# Reading the interface of a minibinder for a STAS/SEC14 protein

A tyrosine on a loop of the target, ringed by five binder side chains, is the landmark of this site. Beside it lies a largely nonpolar helical surface with charged residues at one end. The target is a STAS/SEC14 domain-containing protein from Cyanophyceae, and the binder has 68 residues.

Target sequence: MPTQINAPPAIDYAPLELQGELIAMQELTIEELLTIAQSQIPESQQELHFQLLEKNQNNQLSESDRLLLKSLRVSADYLMLKKAYAYALLKWRGFSLPDFEQLV

Starting binder: LTKEEEEYRVKMLTAIVAYFHANEISDGKKFSEVSFKEFKKMVKLLAGGNPITKKDLRKAHKEFKKLP

In silico complex, binder last:
């Protein structure tokens, strides 16, 4: 059966262009989903992001810097979306994560 | 960044927390009943180093509370 008895978590809240990638996550293993749920932006990418924000504040942001800053923000927000969906998929499969208990 | 790019970010943040709240917290609250403090806590759990301003958080919380 290509899907489980219960429907997987909804993707309707995500922008249309990203929904296909979220659907692909439904096929990931528990271990792969845990990796995503617990992932963080690499420190070097965080440093670059802050450097570009500083350039922007100082009116030193070139057009190429602006495109890079936009790309970094899109990437960071997308990682958050994947993390949120990974948590949803793990719960849907009956798996409990310690981070959920910290929110309760 | 442009107005459109800033609005897209707010839309993304709104969607991210809606997924998380609907699927993981499941405490019986309607989206409209989720406080800014609770919304911010969920964002912080998911951020993974993403720089997000309080202004964007407040905008996203406002839109989140409008969800069905």

All structures here, and all verdicts on whether a change strengthens, weakens or maintains binding, are computed rather than measured. Each variant is built on the running best, initially the starting binder, and only changes that improve on it are carried forward.

## The two helices and the target's Met80

What do M12D, A18W and G48T do together? The binder's Met12 rests against target Pro15, Leu18, Asp77 and Leu81, its Ala18 against the landmark Tyr13, and its Gly48 shares a backbone hydrogen bond with target Ile41.

Predicted binding is far weaker. Trp18 and Thr48 keep the old contacts, but the binder shifts, and Asp12 sits near target Asp77. Trading nonpolar packing for charge repulsion is a likely cause, though no change is tested alone.

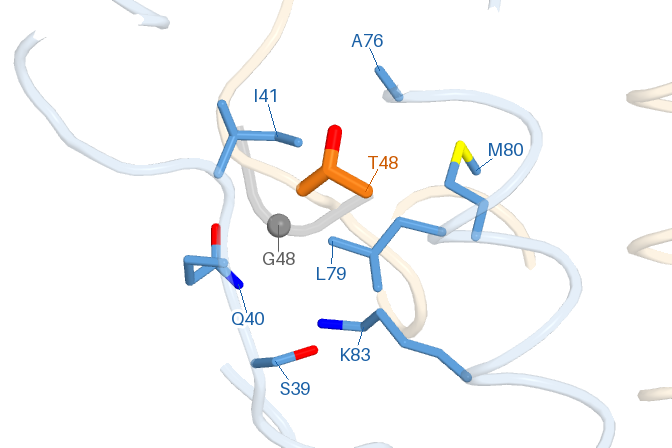
G48T near target Ile41, Leu79 and Met80, with the old side chain gray, the new one orange and target residues blue. These views use one predicted model apiece and draw its polar contacts as dashes; some don't hold up in repeat predictions, and the text doesn't count them.

What follows from V43D, at a second-helix valine that only grazes target Met80?

The modelled interaction gets much weaker. No reliable bound arrangement emerges, so the new contacts are unknown. A charge here may disturb the binder's own fold.

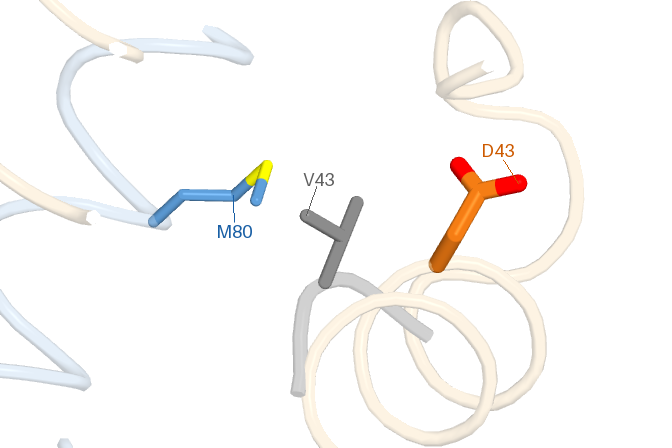
V43D near target Met80, with the variant overlaid on the earlier pose.

The binder's Leu46 lies against target Lys83, Ala84 and Tyr87. How does L46W fare?

Predicted binding is about the same. Tryptophan reaches target Ala37, Phe100 and Leu103 but leaves Ala84, and binder Leu13 parts from target Met80. Gains and losses may cancel.

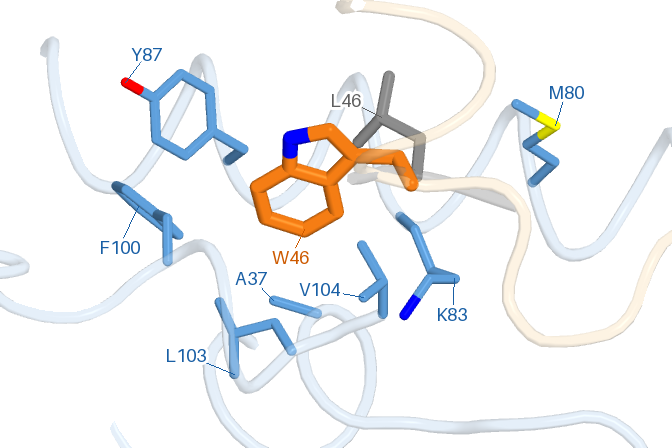
L46W among target Ala37, Lys83, Tyr87, Phe100 and Leu103.

What about L46R, which puts a charge in place of that same leucine?

The variant is level by the score. Arginine merely brushes target Met80, Lys83 and Tyr87, suggesting that close packing here is dispensable.

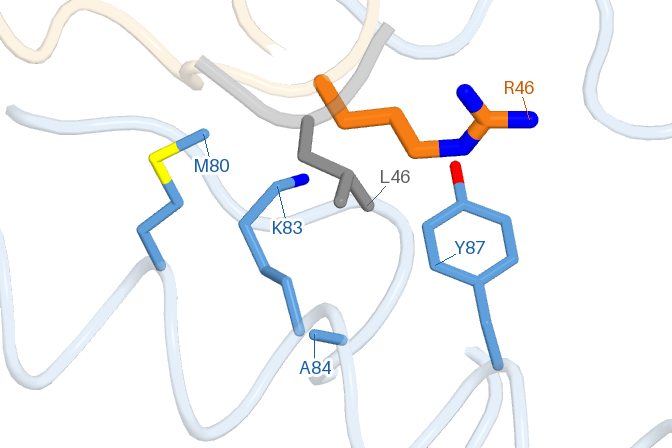
L46R beside target Met80, Lys83, Ala84 and Tyr87.

## Along the target's helix

How do R9K, L13Q and I16V affect the first helix? Its Arg9 touches target Arg73 and forms a salt bridge with Asp77. Its Leu13 and Ile16 cover target Met80, with Ile16 also reaching Leu81.

The variant is predicted to bind more weakly. None of the replacements holds a lasting contact. Shorter reach at positions 9 and 16 and polarity at 13 could each contribute.

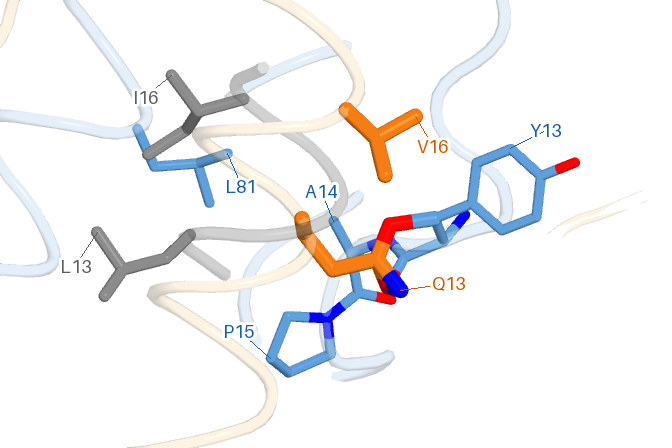
I16V and L13Q with target Tyr13, Ala14, Pro15 and Leu81, the old binder overlaid on the new pose.

What happens with E5Y, F20W and L67Y? The binder's Glu5 forms salt bridges with target Arg66 and Lys70, its Phe20 meets target Tyr87 and Leu103, and its Leu67 meets target Tyr13.

The set is predicted to diminish binding. Tyr5 lies on target Arg73 and Val74, Trp20 exchanges target Leu103 for Phe100, and Tyr67 adds a hydrogen bond to the backbone of Tyr13. The lost salt bridges may outweigh these contacts, but the three effects cannot be separated.

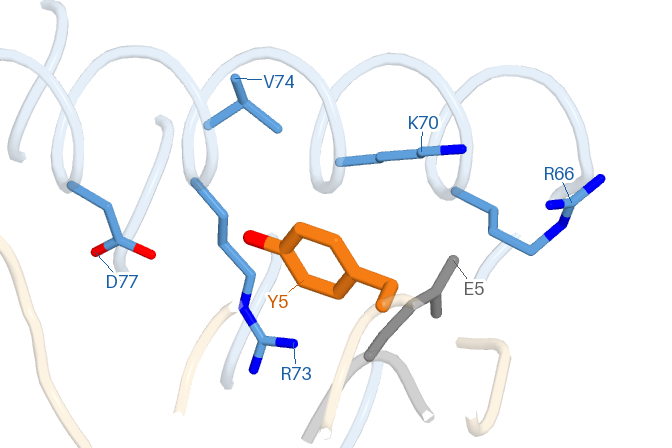
E5Y near target Arg66, Lys70, Arg73 and Val74.

In a binder loop, Asn50 touches target Ala76 and Met80 and hydrogen-bonds to Asp77. What does N50L do?

Predicted binding is weaker. Leucine settles against target Ile41, Gln46 and Ala76. Its side chain cannot hydrogen-bond to Asp77, which probably favors a polar partner.

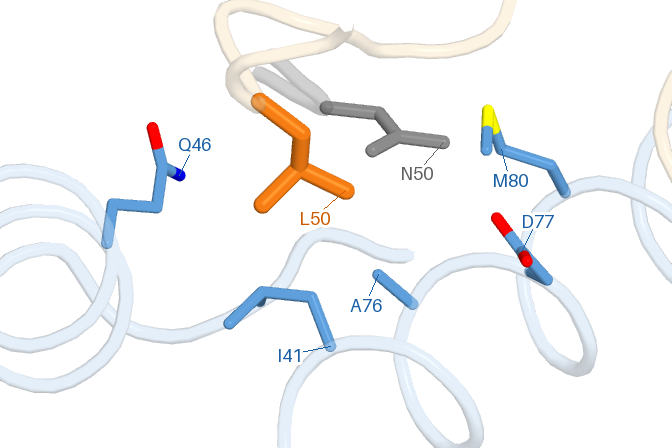
N50L among target Ile41, Gln46, Ala76, Asp77 and Met80.

## Between the target's Tyr13 and Lys91

What comes of S26Q, where a loop serine of the binder skims target Lys91?

The variant is superior by the score and becomes the running best. Glutamine also only skims Lys91, so its own contacts do not explain the gain. The effect may be indirect, since binder Asn23 now rests against that lysine.

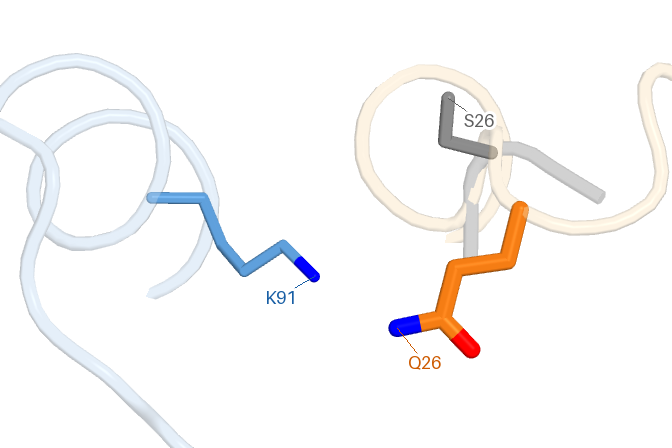
S26Q near target Lys91, the old binder overlaid on the new pose.

The binder's Tyr19 hydrogen-bonds to the target backbone at Ala10, Ile11 and Ala14, and its other neighbors include Tyr13, Leu22, Leu81, Ala84 and Tyr85. How does Y19I compare?

It is predicted to bind more tightly, and Y19I is carried forward with S26Q. Isoleucine retains target Tyr13, Ala14, Ala84 and Tyr85, while binder Asn23 reaches target Pro9 and the backbone of Ala10. A compact nonpolar side chain may let the helix seat better despite making fewer contacts.

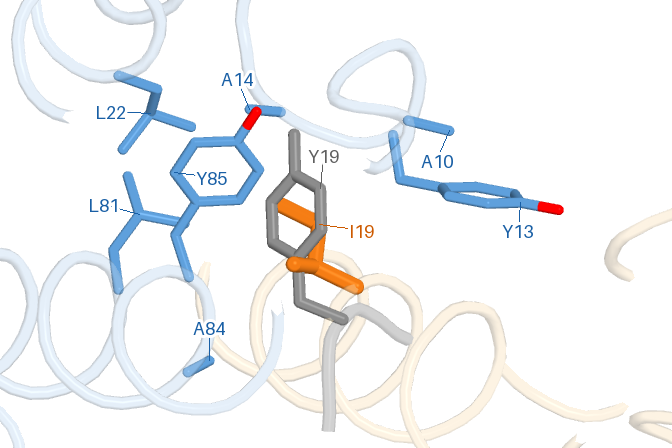
Y19I among target Tyr13, Ala14, Leu22, Ala84 and Tyr85.

## The target's aromatic residues

What is the effect of R9H, K41Y and L45W? The binder's Arg9 pairs with target Asp77, its Lys41 hardly reaches target Leu103, and its Leu45 sits on target Tyr87 and Leu103.

The modelled interaction is essentially unchanged. His9 hydrogen-bonds to Asp77, and Tyr41 and Trp45 both meet target Phe100. Losing the salt bridge and the backbone bond to target Ile41 may offset the added packing.

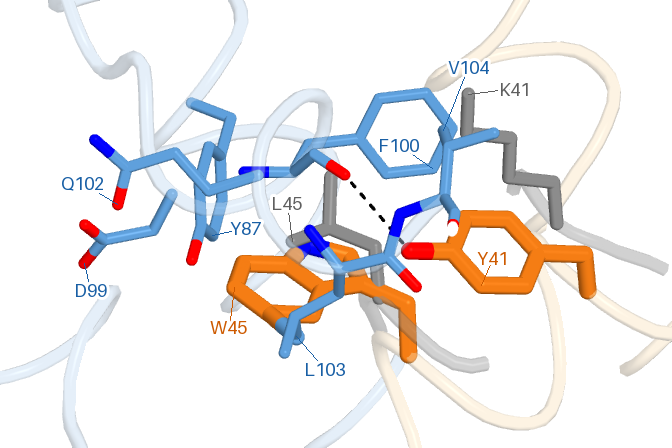
L45W and K41Y near target Tyr87, Phe100 and Leu103.

What does N23K do, given that binder Asn23 touches target Pro9 and Ala88 and bonds to the backbone of Ala10?

Predicted binding holds steady. Lysine finds no stable partner, which suggests that the asparagine's contacts add little.

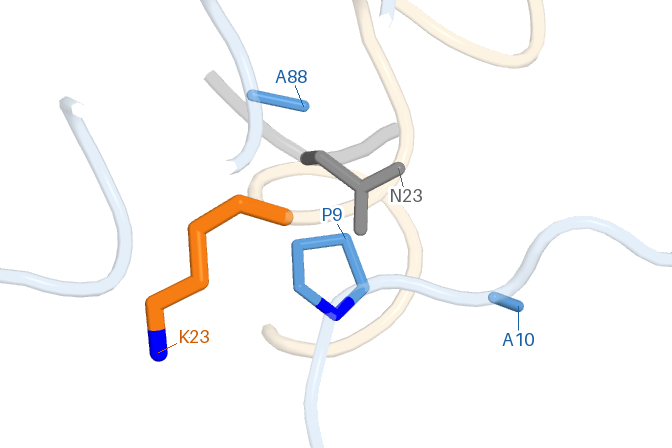
N23K near target Pro9, Ala10 and Ala88.

The binder's Ala18 sits against target Tyr13. What results from A18L?

This variant is inferior by the score. Leucine still meets Tyr13, but binder Met12 loses target Leu18, and binder Asn23 loses target Ala10 and Ala88. Extra bulk may nudge the helix away, which would also fit the earlier variant containing A18W.

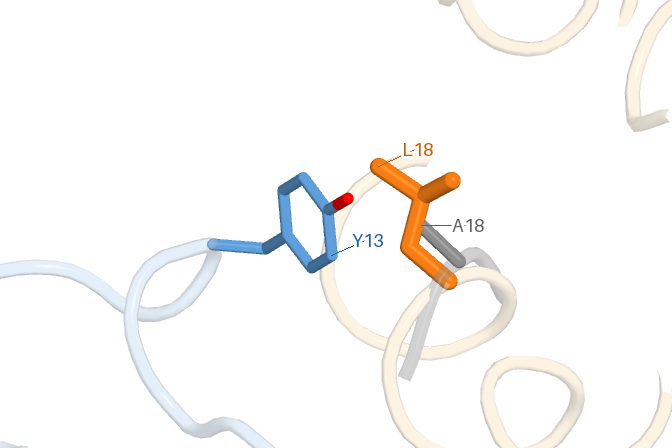
A18L beside target Tyr13.

How do N23G, E24V and Q26K fare together? In the running best, Asn23 contacts target Pro9, Ala10 and Ala88, Glu24 makes a backbone hydrogen bond to target Lys91, and Gln26 has no consistent partner.

They are predicted to boost binding, and all three join the running best. Val24 keeps the backbone bond and nestles against target Tyr87, Ala88 and Phe100, while Gly23 and Lys26 make little or no contact. Valine plausibly suits this nonpolar patch better than glutamate, though no variant isolates it.

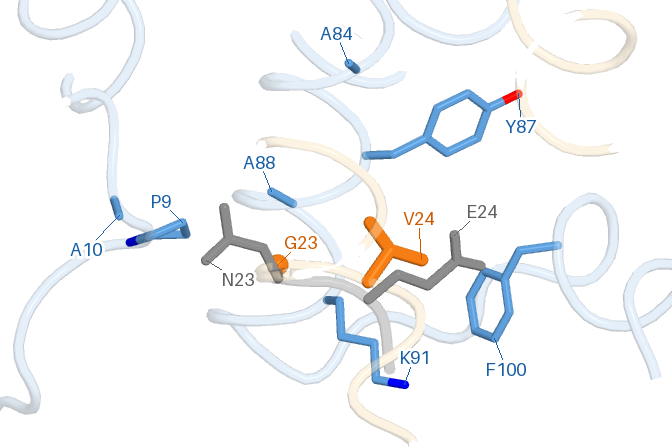
E24V and N23G near target Pro9, Tyr87, Ala88, Lys91 and Phe100.

The binder's Gly23 now just brushes target Ala88 and Lys91. What happens with G23W?

Predicted binding stays about level. Tryptophan covers target Pro9, Ala10 and Ala88 and bonds to the backbone of Ala10. As with lysine, the side chain at this position seems to matter little.

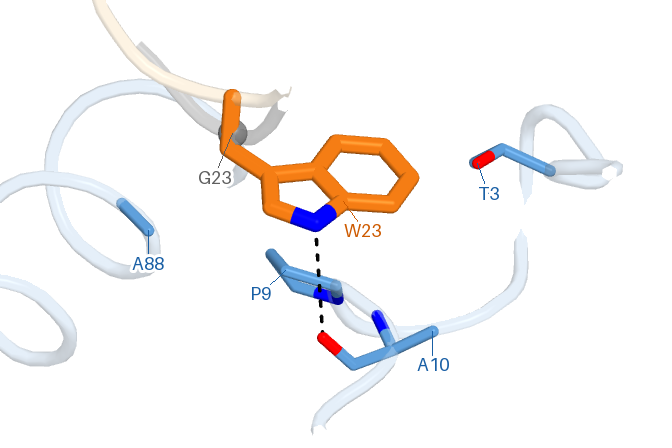
G23W near target Thr3, Pro9, Ala10 and Ala88.

What about F20I, where the binder's ring lies on target Ala84, Tyr87 and Leu103?

The two designs are comparable by the score. Isoleucine keeps Ala84 and Tyr87 and swaps Leu103 for Phe100, so nonpolar packing without a ring appears sufficient.

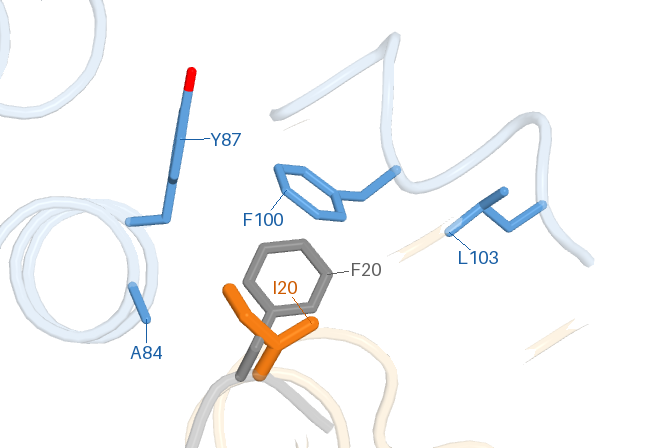
F20I among target Ala84, Tyr87, Phe100 and Leu103.

## From the target's Arg73 to Leu81

What do E6Q, I16M and A47I bring? The binder's Glu6 forms a salt bridge with target Arg73, its Ile16 rests on target Met80 and Leu81, and its Ala47 grazes target Ile41 and Met80.

The modelled interaction gets weaker. Gln6 loses hold of the target, while Met16 keeps both partners and Ile47 presses on Met80. The missing charge is one possible cause, but a poorer fit at either other position cannot be excluded.

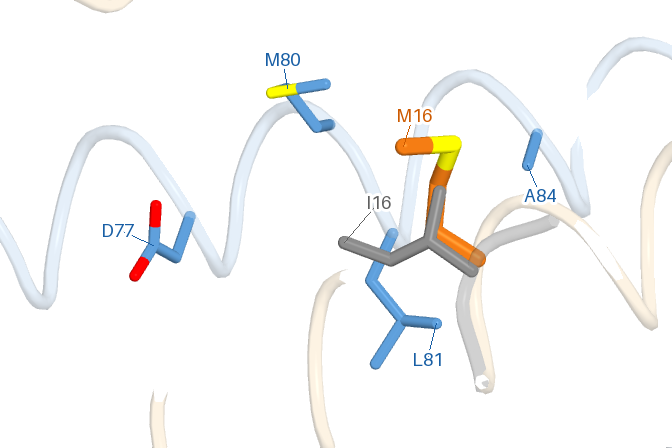
I16M near target Asp77, Met80, Leu81 and Ala84.

## The whole interface

The best design overall carries Y19I, N23G, E24V and S26K, the last by way of glutamine. It is predicted to bind far more tightly than the start.

Final binder: LTKEEEEYRVKMLTAIVAIFHAGVIKDGKKFSEVSFKEFKKMVKLLAGGNPITKKDLRKAHKEFKKLP

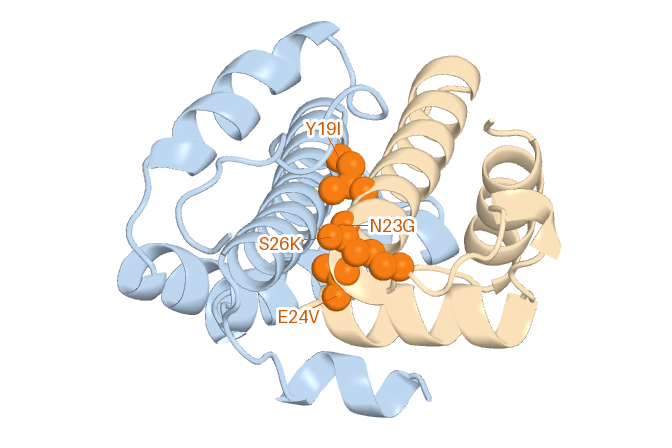
The final complex, with the target pale blue, the binder pale orange and side chains that differ from the start as orange spheres.

The predictions favor a nonpolar stripe on the binder's first helix. Met12, Leu13 and Ile16 cover the region around target Met80 and Leu81, while Ile19, Phe20 or isoleucine, and Val24 meet the target's alanines and aromatic rings. Binder position 18 does best small, against target Tyr13.

Around this stripe, they favor complementary polar groups: binder Glu5 and Glu6 facing target Arg66, Lys70 and Arg73, and hydrogen-bond donors at binder positions 9 and 50 facing target Asp77. Of these positions, only 18, 19, 20 and 50 are tested singly, so the others are less certain.

Binder positions 23 and 46 tolerate very different side chains, and extra contacts there bring no predicted gain. The computed results argue against aspartate at 43 and probably 12, bulk at 18, leucine at 50, and giving up the acidic side chains that face the target's basic patch.